# Substitutions in a minibinder against a bacterial hydrogenase maturation protease

The target was a bacterial hydrogenase maturation protease, with the sequence: MNTLVLGMGNAILTDDGVGIEIAHRLKERKPELDVVETSEAGIALLDFIVGYDRLIIVDSVKTEEGEPGELYKLEMGAMKPTSHLTSLHGVDIATAFELGQKLGYKMPQQVSIYAVEVKDNTSFGEECTEEVGGKIPLITEQIIGEEKL

The starting design was a 90-residue minibinder, with the sequence: SLSPEERKAKQERIKPAAEKAFAEFMEKFGGVDAEVMKRILELYEEGYAKGDYAAAIQEFLAQFIINVDNPEVQEFAAAKYKMIIAMRRQ

Co-folded model of the target and the binder:
């Protein structure tokens, strides 16, 4: 099974980079994984996704009720916006999948979306907050276990 | 990863093909679905004005591929979409 891990975010906006950091850790733990890190969104993601059987997305989210560092697992069909899965023009990842299918590309048949609750995603900083960053090792192991990597 | 200067140069290289794809689409199918056109033309024009020529034309074509149930429109738009992707990868 050909698997892509897609780490999304901006590594210079503190917790906005949590998906990228976890993707780095996944690559370190499982060097055979294909891992892509990007700040792109919407239909631009199609170029990374074509040709894989399974897609694992790691992104951030900021909610009113969530605790920093909390991990959510979402399904494609029930998608809520995470920090980077919706473009500025309203084209989302589900639309990119529909497009890829209509274009006749091979699209992943299995999609898992992980979102990490952030504390601070607006300040400049190359490291996550302590609250989020301290949970990255646990989150990485949770994803490995859940996805049987 | 491309520098800002490299990204701008790539956009300028793609610009003529993006303009041609838009013009040809509008000539053949500009009236095919007024509702879809109304929704996306402003967004296309905004992206174009910012110099995001490839993304603007790709998003424009994608909307017609997804939302207009007309095989001729879909085939034409898909061919142009694939051409733009190939140029971005050069």

The site lay mostly on helices of the target, where the hydrophobic side chains of I43, L99 and L103 sat alongside T95 and K102. The starting binder met this surface mainly through its third and fourth helices, while its second helix reached target H89. All structures and binding outcomes described here were predicted from computer models of the complex, and none was measured. Each variant was made from the parent, meaning the best design up to that point, and compared with it.

1. I65A replaced an isoleucine on binder helix 3 that rested against target L99 and K102. Binding was computed to be far weaker than in the parent. The variant could not be placed reliably on the target, so its contacts were unknown. Alanine's side chain is only a methyl group, and it probably fell short of the leucine and the hydrocarbon stem of the lysine. The parent was kept.

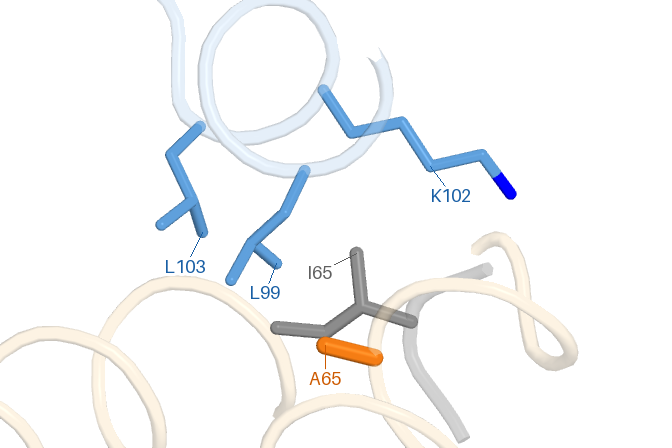
Close-up of binder substitution I65A, with the old side chain in gray, the new one in orange, and target L99, K102 and L103 in blue. Here and below, any dashes link polar atoms that lie close in one sampled model; the description keeps to bonds found in a majority of the models.

2. L43H and A62I were made together. Binder L43, on helix 2, had touched target H89, and binder A62, on helix 3, had sat against target L99. The variant's affinity was estimated to be lower than the parent's, and it was set aside. No dependable binding geometry emerged. A branched isoleucine may have crowded a space suited to alanine, or the more polar histidine may have been a poorer partner for H89, but the two effects could not be separated.

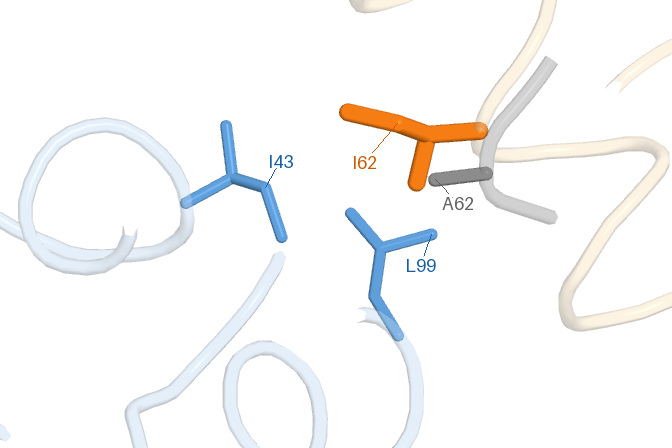
Binder substitution A62I beside target I43 and L99.

3. A78L enlarged a residue on binder helix 4 that only grazed target L103. The modeled interface was plausibly less stable afterward, so the parent stayed. The position of the binder became uncertain. A light contact can look like an invitation to add bulk, but there may have been too little room for leucine, either against the target or within the binder itself.

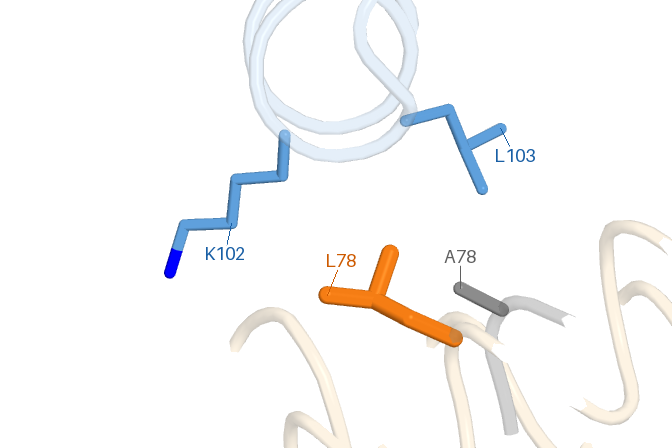
Binder substitution A78L with target K102 and L103.

4. L43T and I65S put small hydroxyl-bearing side chains in place of the binder leucine that met target H89 and the isoleucine that met target L99 and K102. With both applied, contact with the target was expected to weaken greatly, and neither was retained. The model gave no trustworthy arrangement of the complex. Since shortening I65 alone had been very costly, serine there could account for the result, although L43T may have contributed.

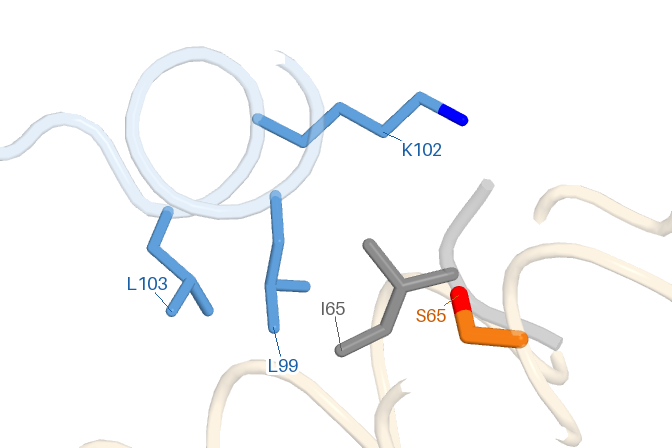
Binder substitution I65S near target L99, K102 and L103.

5. Q74E turned an amide on binder helix 4, in marginal contact with target K102, into a carboxylate. The predicted hold on the target was neither appreciably tighter nor looser, and the parent was unchanged. The glutamate also only brushed K102. Opposite charges placed near each other need not form a salt bridge, and these flexible side chains may have been just as well satisfied by water.

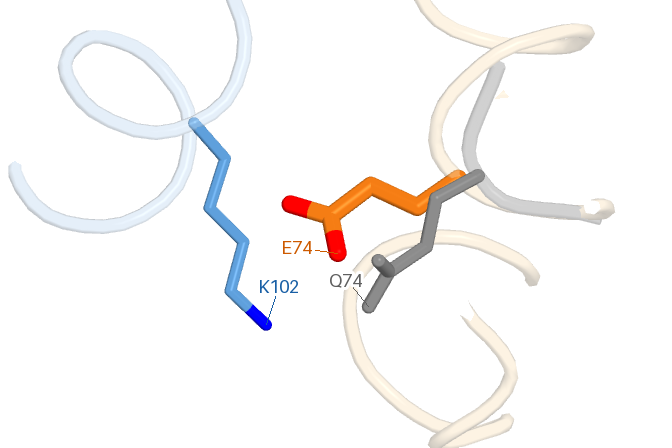
Binder substitution Q74E next to target K102.

6. E59Y and A62E both altered binder helix 3, where E59 had lain against target I43 and A62 against target L99. Modeling suggested that the binder lost much of its affinity, and the pair was dropped. The new contacts could not be assigned with confidence. Glutamate at position 62 would have pressed a larger, charged group toward a leucine, a likely penalty, though the tyrosine at position 59 could have shared the blame.

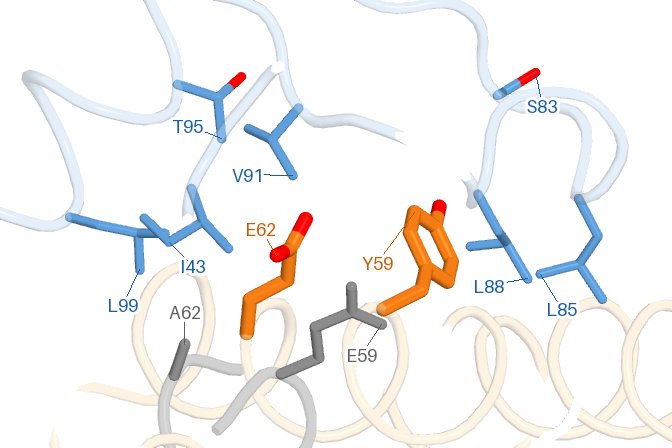
Binder substitutions A62E and E59Y among target residues including I43, V91, T95 and L99.

7. A62Y, made alone, exchanged the binder methyl group facing target L99 for an aromatic side chain. The calculation gave much weaker binding, so alanine stayed. No well-defined complex was obtained. Together with the variants carrying isoleucine and glutamate here, this suggested that helix 3 approached the target too closely at position 62 to accommodate a large side chain.

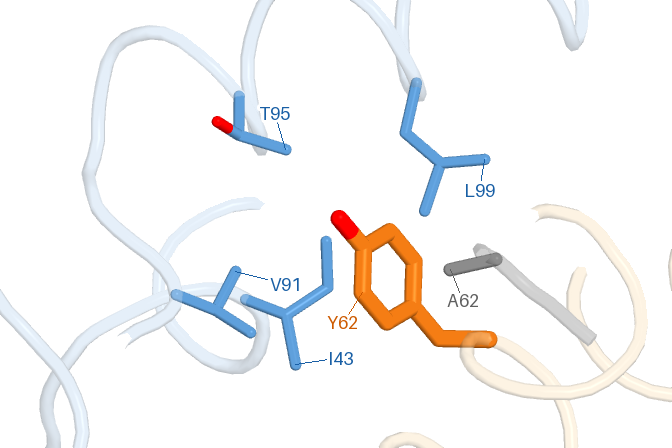
Binder substitution A62Y with target I43, V91, T95 and L99.

8. I66Y placed a tyrosine on binder helix 3 where isoleucine had contacted target T95. The estimated affinity fell far below that of the parent, which was kept. How the variant would sit on the target remained unresolved. Tyrosine is longer than isoleucine, with a rigid ring and a polar tip, and it may not have fitted against the target helix without displacing the binder.

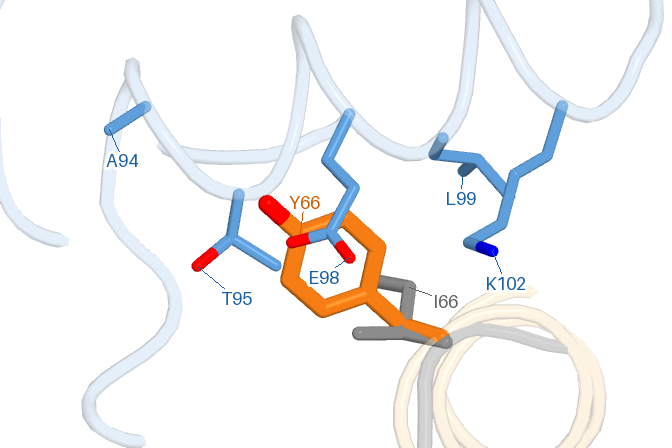
Binder substitution I66Y, with the variant laid onto the parent's pose, near target A94, T95, E98, L99 and K102.

9. Q63Y and K82W introduced two aromatic residues. Binder Q63, on helix 3, had scarcely reached target V91, whereas binder K82, on helix 4, had leaned on target L103 and hydrogen-bonded to its backbone. The predicted interface was plausibly far less stable, and the variant went no further. Its orientation on the target was unreliable. Tryptophan probably could not reproduce the lysine's hydrogen bond, but added bulk at either position might also have interfered.

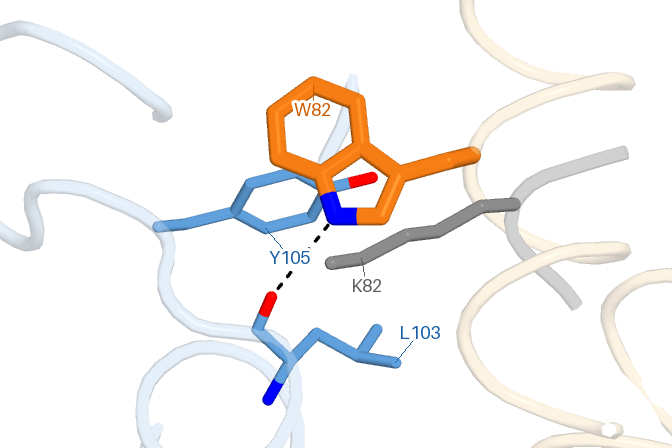
Binder substitution K82W beside target L103 and Y105.

10. E59T and I66D changed the binder helix 3 residues that touched target I43 and T95, respectively. Once they were applied, the association was expected to weaken sharply, leaving the parent in place. The model settled on no credible binding mode. A short, charged aspartate is costly to bury and tends to destabilize the middle of a helix, which made I66D the likelier cause, although neither substitution was tested alone.

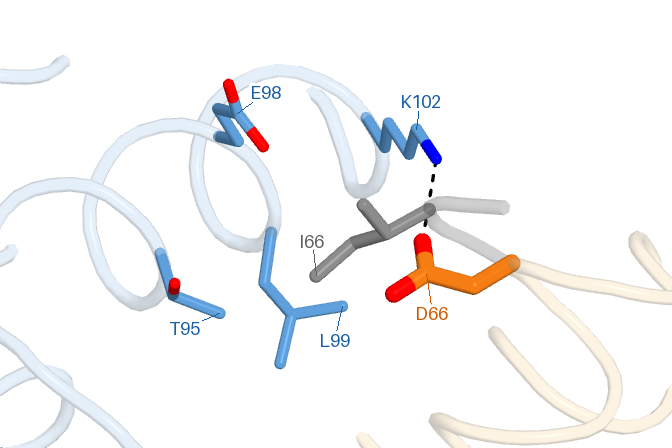
Binder substitution I66D with target T95, E98, L99 and K102.

11. A55M and I66L were combined on binder helix 3. A55 had made no consistent contact with the target, and I66 had rested on target T95. The predicted effect was a tighter hold, and this variant became the parent. M55 reached target I43 and A44, while L66 lay against target E98 and L99. Methionine may have extended the hydrophobic contact area, and leucine, which branches farther from the backbone than isoleucine, may have fitted the target helix better. The gain could be credited only to the pair.

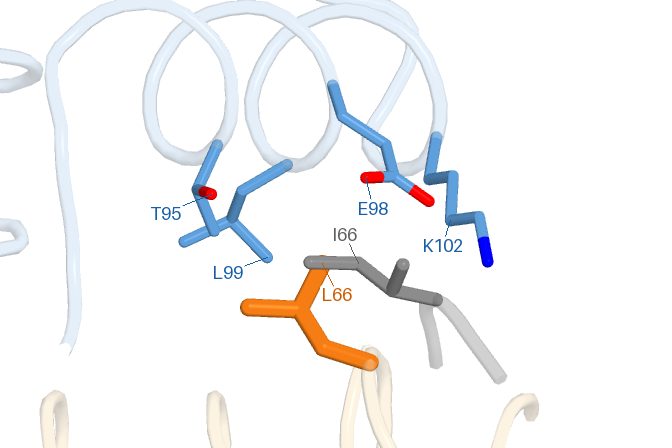
Binder substitution I66L with target T95, E98, L99 and K102.

12. Q74R and Y81T were made on helix 4 of the new parent, in which Q74 skimmed target K102 and Y81 pressed against target L99 and L103. Modeling indicated a large loss of affinity, and neither substitution was carried forward. The complex was too uncertain for its contacts to be read. Threonine probably left uncovered the hydrophobic surface that the ring had occupied. Position 74 had tolerated glutamate earlier, but that did not rule out an effect of arginine.

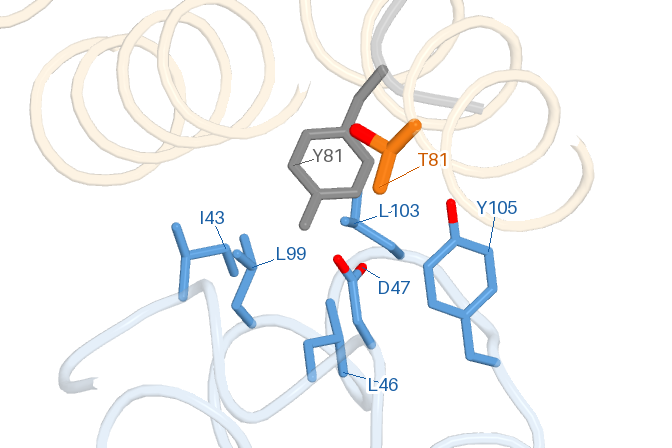
Binder substitution Y81T amid target I43, L46, D47, L99, L103 and Y105.

13. I85M replaced a residue on binder helix 4 that contacted target Y105. Tighter binding was computed, and the substitution joined A55M and I66L in the parent. The methionine kept the contact with Y105 and also lay against target D47. Its longer, unbranched side chain probably spanned a gap that isoleucine could not, while remaining a good nonpolar partner for the aromatic ring.

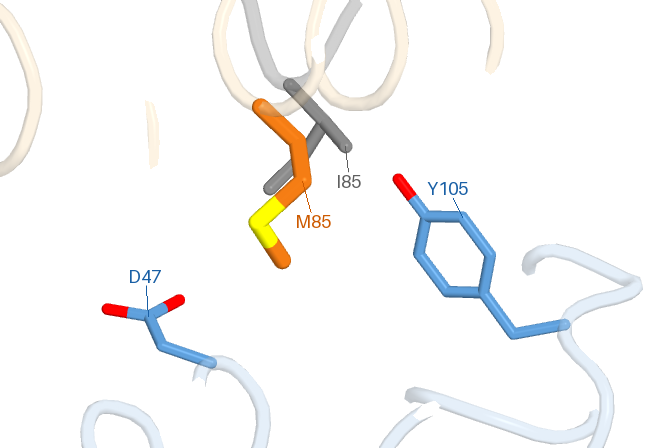
Binder substitution I85M beside target D47 and Y105.

14. L66S shortened the leucine on binder helix 3, which in this parent touched target T95, E98 and L99. Affinity was estimated to be lower than the parent's, so leucine was retained. The serine made only glancing contact with L99. The loss was consistent with a need for a medium-sized aliphatic residue here, since serine was small and polar, and the earlier variants with tyrosine or aspartate had also fared poorly.

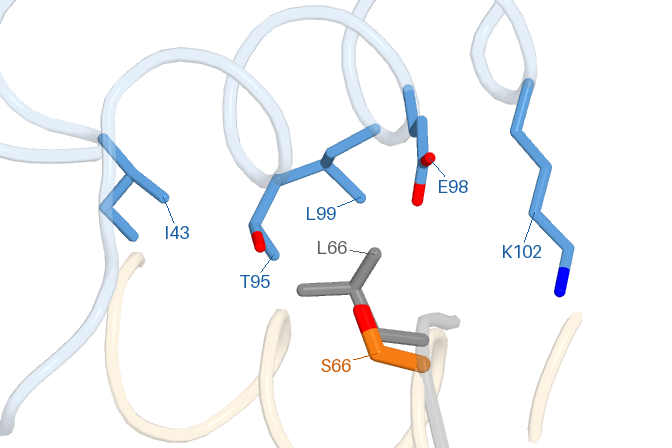
Binder substitution L66S near target I43, T95, E98, L99 and K102.

15. Y81L removed the aromatic ring on binder helix 4 that now nestled among target L46, L99, L103 and Y105. In the model the interface was plausibly less stable, and tyrosine stayed. Leucine still met L99 and L103 and picked up target I43, but it no longer reached L46 or Y105. Elsewhere, binder M85 traded target D47 for L46, and binder L66 lost its contact with target T95. Hydrophobic character alone thus seemed insufficient at position 81, where the length and breadth of the ring probably mattered too.

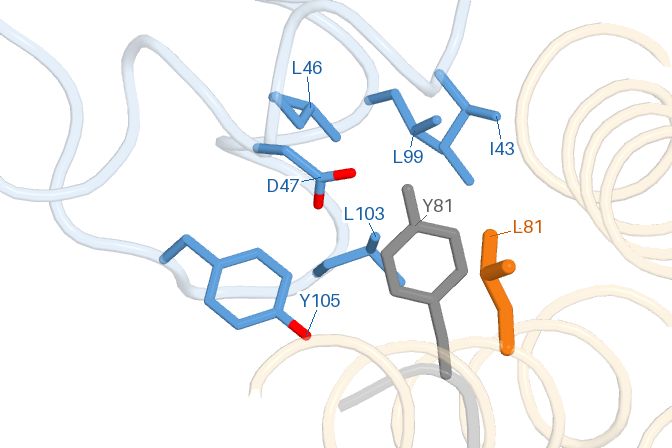
Binder substitution Y81L amid target I43, L46, D47, L99, L103 and Y105.

16. I65Q put a polar amide on binder helix 3 in place of the isoleucine lying against target L99 and K102. With this substitution, binding was expected to weaken, and the parent was kept. Glutamine held on to L99 but lost K102. As with the alanine and serine variants, the likely problem was a shortage of nonpolar bulk at position 65, which a long polar side chain did not make up.

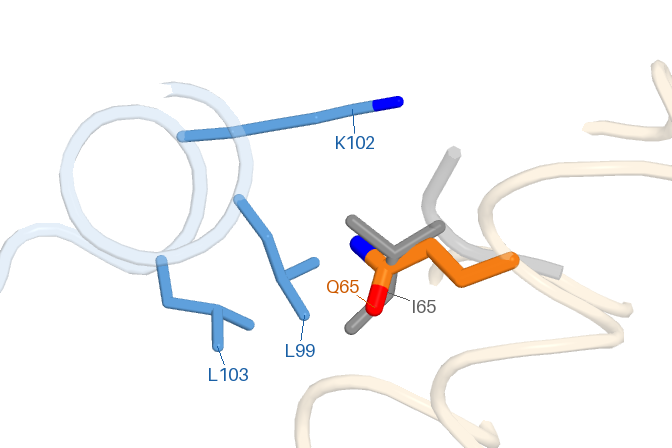
Binder substitution I65Q with target L99, K102 and L103.

17. R89Y replaced an arginine near the end of binder helix 4 that hydrogen-bonded to the backbone of target D47. The predicted grip on the target was about the same, and the parent kept its arginine. Tyrosine lost the hydrogen bond and only just reached D47. That bond may have been worth little, perhaps because water competes well for polar groups at the edge of an interface.

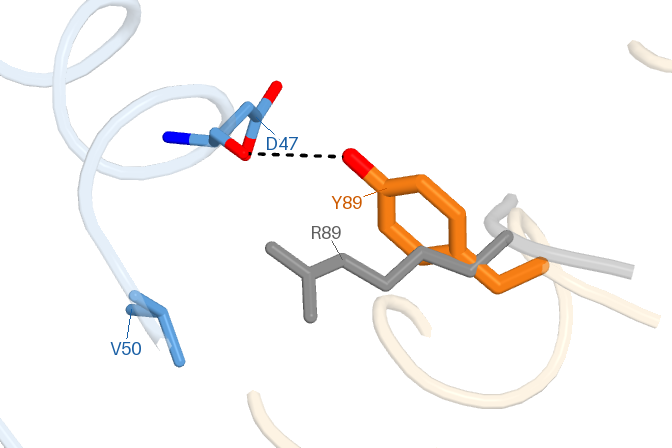
Binder substitution R89Y near target D47 and V50.

18. R88K exchanged one positive side chain for another on binder helix 4, where arginine formed a salt bridge with target D47. Modeling suggested that the binder gained a great deal of affinity, and the variant became the parent. Lysine formed a salt bridge with the same aspartate, so the contacts did not explain the gain. Its more compact charged group may have suited the local geometry, but this remained conjecture.

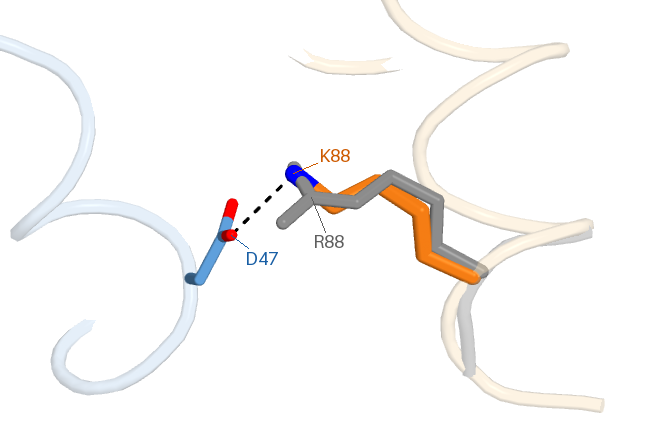
Binder substitution R88K next to target D47.

The best design overall carried A55M, I66L, I85M and R88K. It was predicted to bind far better than the starting design, and its interface was modeled with confidence. Its sequence was: SLSPEERKAKQERIKPAAEKAFAEFMEKFGGVDAEVMKRILELYEEGYAKGDYAMAIQEFLAQFILNVDNPEVQEFAAAKYKMIMAMKRQ

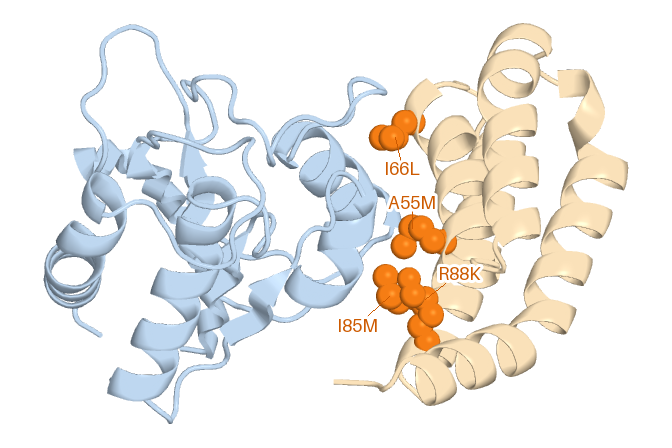
The whole final complex, with the target in pale blue, the binder in pale orange, and the side chains that differ from the starting design as orange spheres.

Taken together, the predictions favored a binder that covered the hydrophobic patch around target L99 and L103 with closely fitted side chains. On binder helix 3, that meant a small alanine at position 62 against target L99, an isoleucine at 65 against L99 and K102, and a medium-sized aliphatic residue at 66, where leucine met E98 and L99. Methionine at binder position 55, which touched target A44 in the final model, was favored in combination with that leucine, although their separate contributions were unknown.

On binder helix 4, the predictions favored tyrosine at position 81, which in the final complex contacted target I43, L46, L99, L103 and Y105. They also favored a flexible methionine at 85, spanning target D47 and Y105, and lysine over arginine at 88 for the salt bridge to D47. Binder K82 kept its hydrogen bond to the backbone of target L103 and rested against Y105, though its importance was never tested alone. The peripheral binder positions 74 and 89 accepted glutamate and tyrosine, respectively, with little predicted effect.

The predictions argued against adding bulk at binder positions 62 and 78, placing small or polar residues at 65 and 66, putting tyrosine at 66, and giving up the ring at 81. Acidic residues at 62 or 66 also looked unfavorable, although each appeared only alongside another substitution.